Nanobody mutations against ribosomal protein bL21

An arginine stands out from a strand of the target, on a surface it shares with leucines, a valine and several glutamates. The target is the large ribosomal subunit protein bL21 from Similichlamydia, possibly just one domain of it, and the binder was a nanobody. All structures and binding outcomes here were computed, and none was tested by experiment.

Target sequence: MDLAYAVARTGGKQYKFEPGHYVDVELLGAESGQTLELCDVLAIRENGGKLVLGSPFIPGAKVVVRVLGSVAGEKLIFFRYKRRKRCRRRLGHRQKYSRIEVLEIVRG

Starting nanobody: QVQLQESGGGLVQAGGSLRLSCAASGSIDSPATWGWYRQAPGKQREFVAISDKTYDRAAGSVKGRFTISRDNAKNTVYLQMNSLEPEDTAVYYCNVSVDYDRYWGQGTQVTVSA

Predicted starting complex, target first:
Amino acid sequence: MDLAYAVARTGGKQYKFEPGHYVDVELLGAESGQTLELCDVLAIRENGGKLVLGSPFIPGAKVVVRVLGSVAGEKLIFFRYKRRKRCRRRLGHRQKYSRIEVLEIVRG
Amino acid sequence: QVQLQESGGGLVQAGGSLRLSCAASGSIDSPATWGWYRQAPGKQREFVAISDKTYDRAAGSVKGRFTISRDNAKNTVYLQMNSLEPEDTAVYYCNVSVDYDRYWGQGTQVTVSA
């Protein structure tokens, strides 16, 4: 396949997808093991260096992915040294993501 | 817990066909996703074909030549490889995913001579 990577949007965010790589994206409503096609493809880089851009999406383009499961994101902890009483307001929360395997990129 | 055994590899002339099989030992309690991957010498392992409960797909490089199928009653997945080319030479691995667990076979060598 002559495609190096694609940039596609899911969950309101953009990600770079390379075949054979894992990507953590905004939590999808899919089961572990499910295969999905992401159709909001903004750009495709060909292995020859050519960049194909959408306007805003490339018609017919897809990123084929397999959902591996959900993973927890990095913990964010904020402290306000000016007011110590407020330093524990939001301790311990984690954002969840879907981990996916990129199977291939299809140019429409 | 699940062990996979590939079979059907071998040496074949270009233009020929092979059928790979992969049988799982043990019980698979939920719908499984089956896959075939391959690794040529000096290259990274690449996706060849996948079958989940609603979706079958072969990679673009082998589309029209390779077909994945499965027999859930026998816990077996197959890869029918037609019109083989020397670039198809690789070790072929089967994979099954159940929930978050992934199991791999030991691989079977496929060699396509010109």
């Amino acid at each position: 396949m002559d495609l190096a990577y694609a940039v596609a949007r899911t969950g309101g965010k953009q990600y770079k997808f390379e075949p054979g790589h894992y990507v953590d994206v905004e939590l999808l409503g899919a089961e572990s093991g499910q295969t999905l096609e992401l159709c909001d493809v903004l750009a495709i880089r060909e292995n020859g260096g050519k960049l194909v851009l959408g306007s805003p999406f490339i018609p017919g383009a897809k990123v084929v992915v397999r959902v591996l499961g959900s993973v927890a994101g990095e913990k964010l902890i904020f402290f306000r040294y000016k007011r110590r009483k407020r330093c524990r307001r939001r301790l311990g929360h984690r954002q969840k993501y879907s981990r996916i395997e990129v199977l291939e990129i299809v140019r429409g | 817990q699940v062990q996979l055994q590939e079979s059907g590899g071998g040496l074949v002339q270009a233009g020929g066909s092979l059928r790979l099989s992969c049988a799982a030992s043990g019980s698979i309690d939920s719908p499984a996703t089956w896959g075939w991957y391959r690794q040529a010498p000096g290259k990274q392992r690449e996706f060849v074909a996948i079958s989940d409960k609603t979706y079958d797909r072969a990679a673009g490089s082998v589309k029209g030549r390779f077909t994945i199928s499965r027999d859930n009653a026998k816990n077996t997945v197959y890869l029918q490889m037609n019109s083989l080319e020397p670039e198809d030479t690789a070790v072929y691995y089967c994979n099954v995913s159940v929930d978050y667990d992934r199991y791999w076979g030991q691989g079977t060598q496929v060699t396509v001579s010109a």

Residues are numbered sequentially along each chain, without an antibody numbering scheme. In the starting model, that target arginine, Arg66, was surrounded by the binder's Thr33, Ile50, Asn95, Ser97 and Arg102. The binder's CDR2 faced the target's Thr35, Glu37 and Glu104, while its framework met the target's Glu101 and Leu103. Each trial mutated the best design so far, called the reference, and was compared with it.

Trial 1. Binder alanine 58, in CDR2, was mutated to leucine. The alanine had only grazed the target's Glu104. Predicted affinity decreased, and the starting design remained the reference. The variant could not be placed reliably on the target, and so faint an original contact does little to explain the loss.

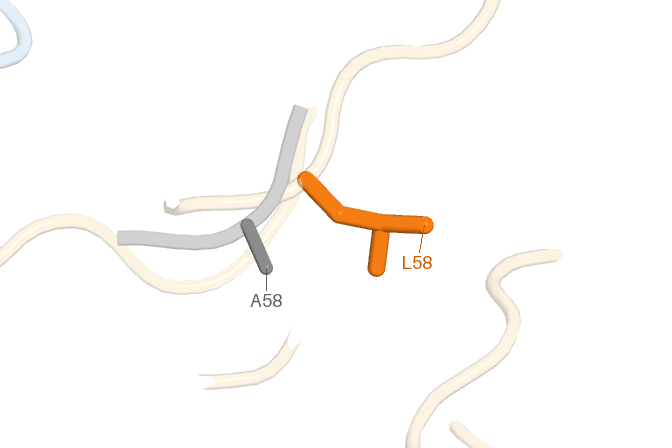
Alanine 58 to leucine, with the old side chain gray and the new one orange; target residues, blue in these close-ups, are too distant to appear here. Here and below, any dashes link polar atoms that lie close in one sampled model; a bond that most other predictions lack is treated as absent in the text.

Trial 2. Binder aspartate 52 was changed to glutamate, tyrosine 100 to lysine and arginine 102 to alanine. In CDR2, Asp52 had hydrogen-bonded to the backbone and side chain of target Thr35. In CDR3, Tyr100 had rested against target Gly69, while Arg102 had bonded to target Tyr22 and formed a salt bridge with Glu101, close to the like charge of Arg66. Together the mutations were predicted to weaken binding. No dependable pose emerged, and the loss could not be assigned to any one of them.

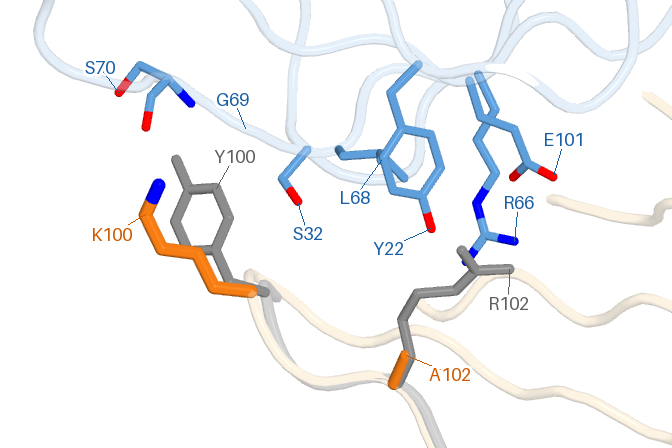
Tyrosine 100 to lysine and arginine 102 to alanine, overlaid on the reference pose near target Tyr22, Arg66, Gly69 and Glu101.

Trial 3. In CDR1, binder threonine 33 was mutated to valine. The threonine had hydrogen-bonded to the backbone of the target's Gly33 and leaned against its Arg66. Predicted affinity was lower, and the modelled placement was uncertain. Valine has nearly the shape of threonine but lacks the hydroxyl, which suggests that this polar group mattered.

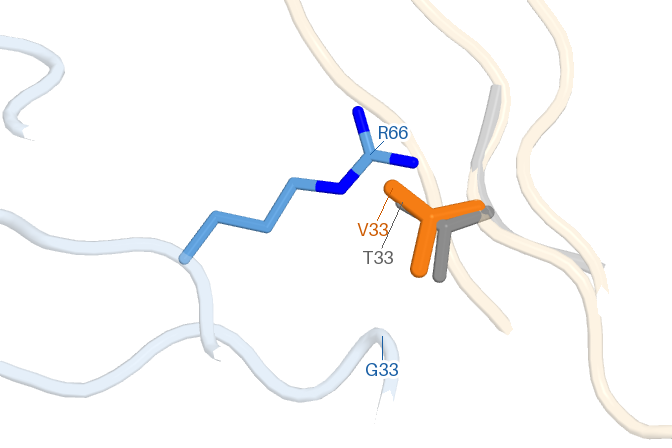
Threonine 33 to valine, overlaid on the reference pose beside target Gly33 and Arg66.

Trial 4. Binder aspartate 52 went to glycine, lysine 53 to arginine and arginine 57 to glycine, all in CDR2. Asp52 had held target Thr35, and Lys53 had paired with target Glu31. Arg57 had formed salt bridges with the target's Glu37 and Glu104 while lying across its Val64. Predicted affinity fell, leaving no trustworthy pose. The glycines removed polar side chains and may have loosened the loop, though the individual effects were not separated.

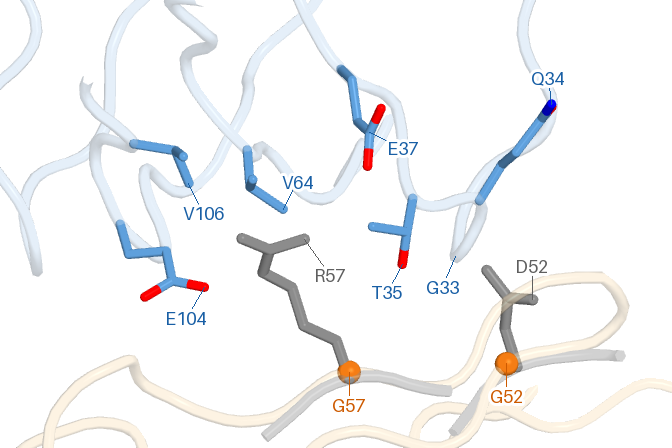
Arginine 57 to glycine and aspartate 52 to glycine, overlaid on the reference pose near target Thr35, Glu37, Val64 and Glu104.

Trial 5. Binder isoleucine 50, a CDR2 residue nestled against the target's Arg66 and Leu103, became glutamate. The mutation was predicted to weaken binding, and the complex was poorly defined. A carboxylate might in principle pair with the arginine, but burying it against the leucine probably cost more than any pairing returned.

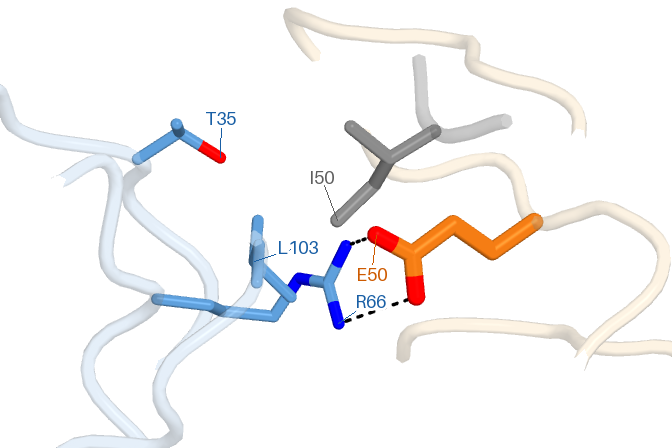
Isoleucine 50 to glutamate, with target Thr35, Arg66 and Leu103.

Trial 6. This trial combined binder aspartate 52 to glycine, arginine 57 to glycine and tyrosine 100 to asparagine. The old side chains had engaged, respectively, the target's Thr35, its Glu37, Val64 and Glu104, and its Gly69. Predicted affinity decreased, with no reliable placement. The glycines shared with trial 4 were a plausible cause, so little could be concluded about the asparagine.

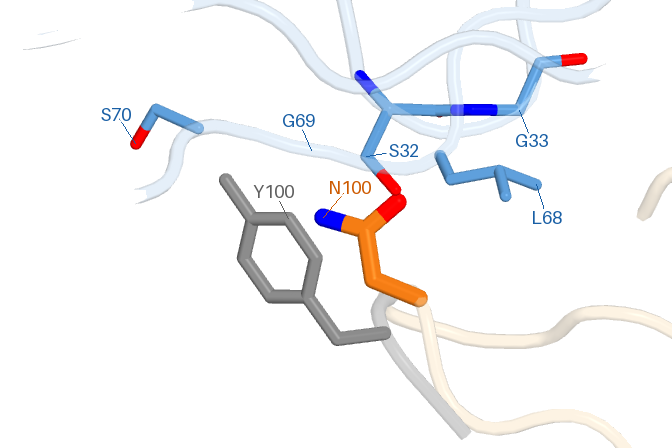
Tyrosine 100 to asparagine, overlaid on the reference pose near target Ser32, Leu68, Gly69 and Ser70.

Trial 7. Binder tyrosine 55, in CDR2, was mutated to phenylalanine. Its ring had lain against target Thr35, and it had hydrogen-bonded to target Glu37. The variant's predicted affinity was lower and its pose doubtful. Since only the hydroxyl was removed, a polar tip seemed to suit the neighbouring glutamate better than a bare ring.

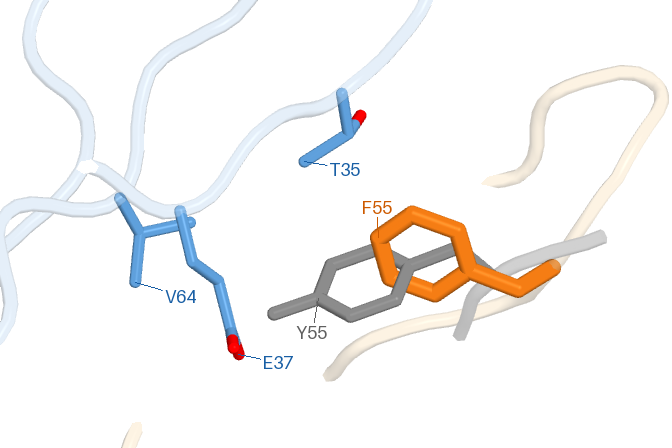
Tyrosine 55 to phenylalanine, with target Thr35, Glu37 and Val64.

Trial 8. Binder threonine 33, which touched target Arg66 and bonded to the backbone of target Gly33, was changed to isoleucine. Predicted affinity dropped, and the model settled on no convincing arrangement. Like valine, isoleucine offers no side-chain hydrogen bond, and its extra bulk may also have crowded the arginine.

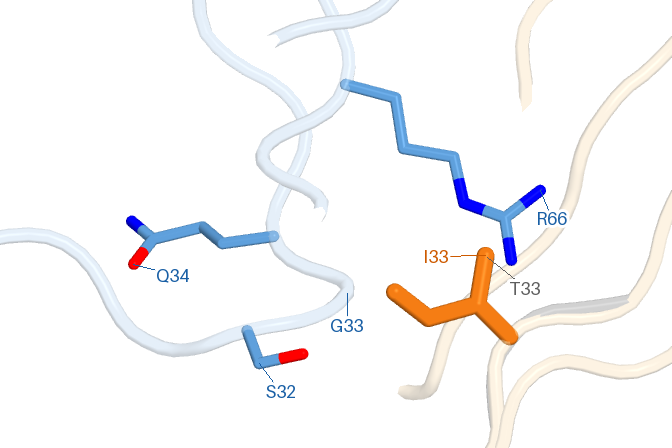
Threonine 33 to isoleucine, overlaid on the reference pose among target Ser32, Gly33, Gln34 and Arg66.

Trial 9. Within CDR2, binder tyrosine 55 became arginine, arginine 57 became proline and alanine 59 became serine. Tyr55 had contacted target Thr35 and Glu37, Arg57 had bridged target Glu37 and Glu104, and Ala59 had just brushed Glu104. The set was predicted to weaken binding and gave no credible pose. An arginine at position 55 apparently could not make up for the other changes, and proline may have distorted the loop.

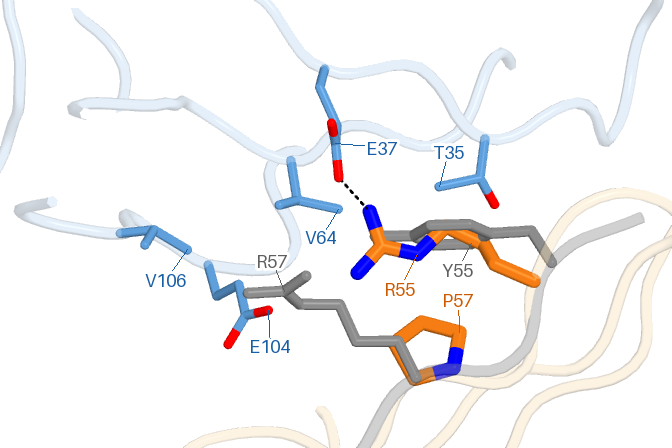
Tyrosine 55 to arginine and arginine 57 to proline, with target Thr35, Glu37, Val64 and Glu104.

Trial 10. Binder threonine 33 was mutated to aspartate, tyrosine 100 to leucine and arginine 102 to aspartate. Thr33 had met target Gly33 and Arg66, Tyr100 had covered target Gly69, and Arg102 had bonded to target Tyr22 and Glu101. Predicted affinity was lower, and the placement was unresolved. The new acids might have attracted target Arg66, but one may also have repelled target Glu101, and the combination left the cause open.

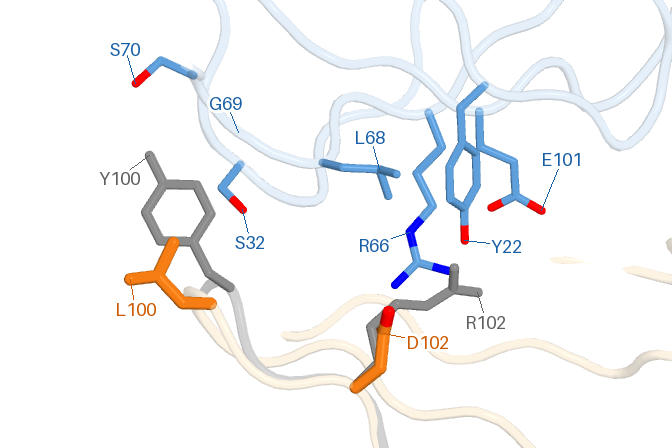
Tyrosine 100 to leucine and arginine 102 to aspartate, overlaid on the reference pose near target Tyr22, Arg66, Gly69 and Glu101.

Trial 11. Binder aspartate 52, the hydrogen-bonding partner of target Thr35, was changed to phenylalanine. Predicted affinity decreased, so the starting design was still the reference. No secure pose was found. A bulky ring cannot reproduce those bonds, and this result, with the earlier glutamate and glycine variants, was consistent with a need for a short polar side chain.

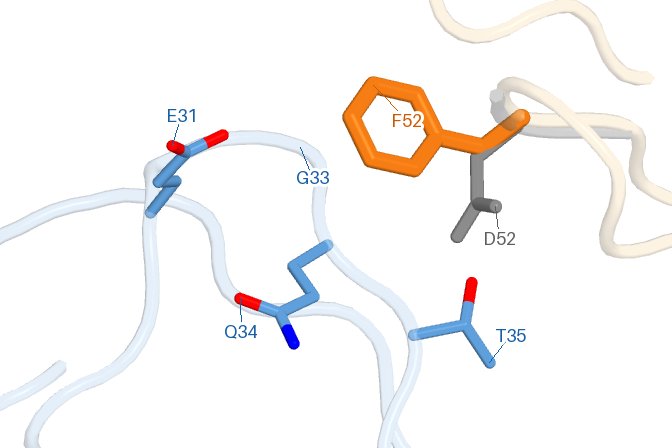
Aspartate 52 to phenylalanine, overlaid on the reference pose near target Glu31, Gly33, Gln34 and Thr35.

Trial 12. Binder threonine 33, lying against target Arg66 and bonded to the backbone of target Gly33, was mutated to serine. Predicted affinity increased greatly, and this variant became the reference. The serine kept the bond to Gly33, sat closely against that residue, and hydrogen-bonded to Arg66 through both its side chain and its backbone. Elsewhere, binder Arg57 now lay near the like charge of target Lys62. Dropping the methyl while keeping the hydroxyl probably allowed a closer polar fit, which valine and isoleucine could not offer.

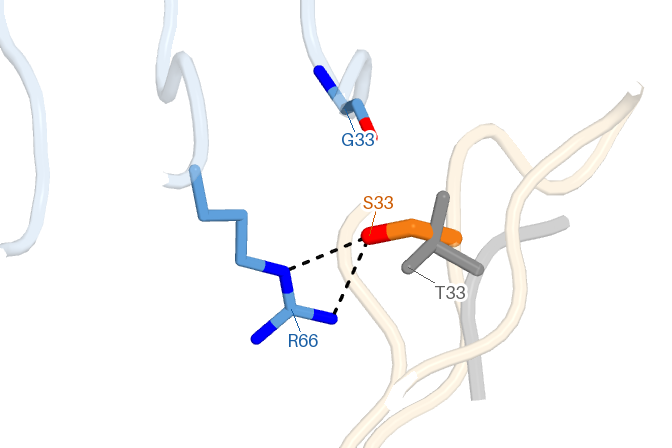
Threonine 33 to serine, with target Gly33 and Arg66.

Trial 13. Binder isoleucine 50, still in contact with target Arg66 and Leu103, went to asparagine. Predicted affinity was far lower than for the Ser33 reference, and the variant had no well-defined pose. A neutral amide had now fared poorly, as the charged glutamate had, suggesting that polarity itself was unwelcome beside the leucine.

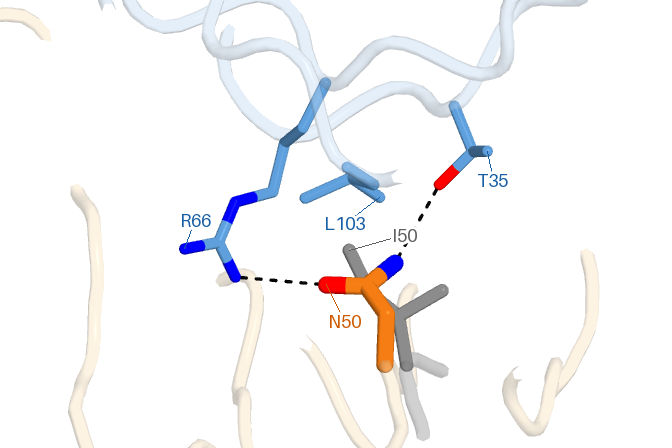
Isoleucine 50 to asparagine, with target Thr35, Arg66 and Leu103.

Trial 14. Binder arginine 57 was mutated to glutamine. The arginine had paired with target Glu37 and Glu104 and lain over Val64, with target Lys62 nearby. This was predicted to weaken binding substantially. The glutamine made only glancing contact with target Thr35, Glu37, Val64 and Glu104. Losing the salt bridges appeared to outweigh any relief from repulsion by the lysine.

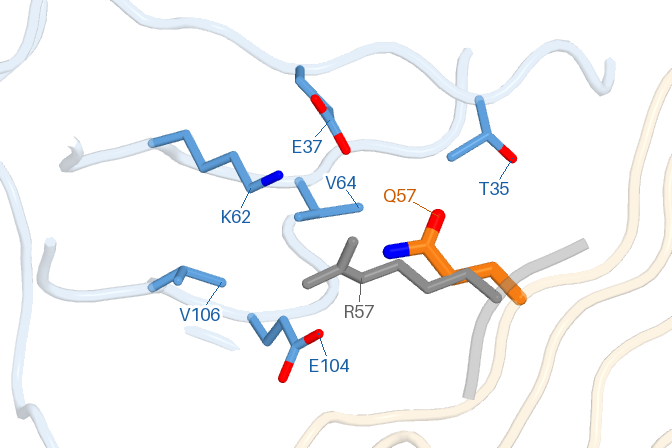
Arginine 57 to glutamine, with target Glu37, Lys62, Val64 and Glu104.

Trial 15. Binder isoleucine 50, set against target Arg66 and Leu103, was changed to valine. The mutation was predicted to strengthen binding and joined Ser33 in the reference. Valine kept the contact with Leu103 but no longer pressed on Arg66, and binder Tyr55 gained close contact with target Glu37. Unlike glutamate and asparagine, valine preserved a nonpolar surface, and its smaller size may have given the arginine more room.

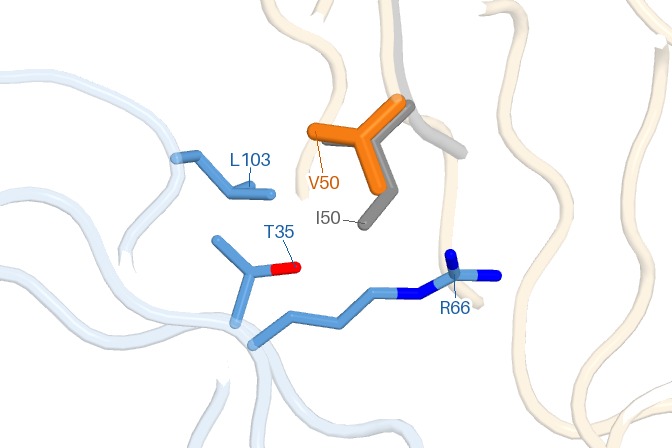
Isoleucine 50 to valine, with target Thr35, Arg66 and Leu103.

Trial 16. Binder arginine 57, which spanned target Val64 and paired with Glu37 and Glu104, became leucine. Predicted affinity decreased sharply, and the arginine was retained. Leucine still lay against Val64 but offered nothing to the glutamates. Taken with the glutamine result, this implied that positive charge mattered more here than nonpolar contact or neutral polarity.

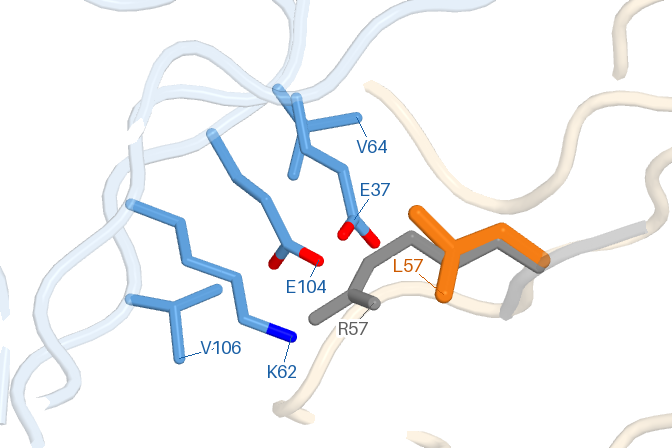
Arginine 57 to leucine, with target Glu37, Lys62, Val64 and Glu104.

Trial 17. In CDR3, binder serine 97 was mutated to leucine, tyrosine 100 to serine and arginine 102 to leucine. In the reference, Ser97 had only skimmed target Ser32, Gly33 and Arg66. Tyr100 had lain against target Gly69 and Ser70, hydrogen-bonding to the latter. Arg102 had touched target Leu68 and bonded to Tyr22 and Glu101, close to the positive Arg66. Predicted affinity was higher, and all three mutations were kept. Leu97 settled against target Leu68, while Ser100 and Leu102 made only light contacts. Binder Ser33 lost its backbone bond to Arg66, and binder Tyr55 its close contact with Glu37. The new leucine pairing and reduced charge repulsion may have outweighed the lost bonds, but no mutation was tested alone.

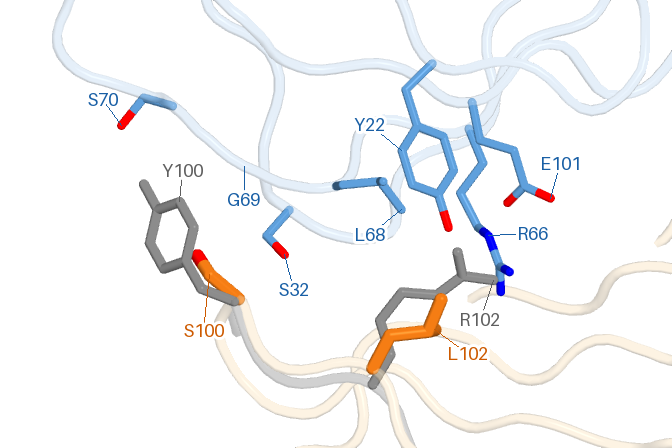
Tyrosine 100 to serine and arginine 102 to leucine, with target Tyr22, Arg66, Leu68, Gly69 and Glu101.

The best design overall was that of trial 17, carrying Ser33, Val50, Leu97, Ser100 and Leu102. Its interface was modelled with confidence, and its predicted affinity was far higher than that of the starting nanobody.

Final nanobody: QVQLQESGGGLVQAGGSLRLSCAASGSIDSPASWGWYRQAPGKQREFVAVSDKTYDRAAGSVKGRFTISRDNAKNTVYLQMNSLEPEDTAVYYCNVLVDSDLYWGQGTQVTVSA

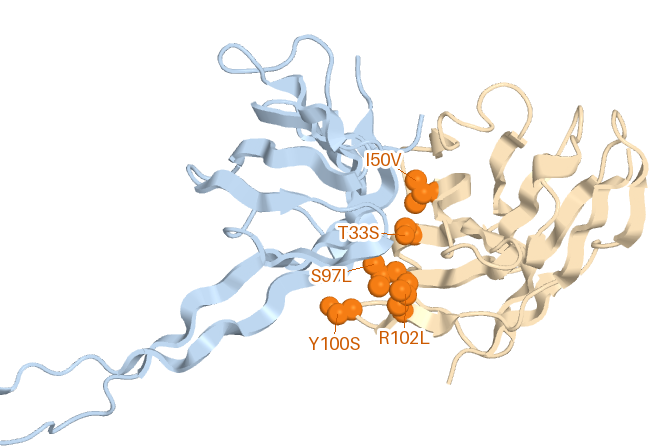
The final complex, with the target pale blue, the binder pale orange and the side chains that differ from the start as orange spheres.

The predictions favored neutral hydrogen-bonding partners around the target's Arg66, supplied in the final model by binder Ser33, Tyr37 and Asn95. They favored a compact nonpolar residue at binder position 50 against target Leu103, and an arginine at position 57 to pair with target Glu37 and Glu104. Binder Asp52 suited target Thr35, and tyrosine was preferred to phenylalanine at position 55, although its bond to Glu37 was absent from the final model. Leucine at binder position 97 against target Leu68 was supported only as part of a combination. The framework also carried the interface, with binder Tyr37 bonding to target Glu101, Phe47 covering target Leu103 and Glu104, and the Gly60 backbone bonding to Glu104, though none of these was varied.

On the binder, the predictions argued against branched nonpolar side chains at position 33, polar or acidic ones at 50, a bulky ring at 52, leucine at 58 and, most clearly, removing the positive charge at 57.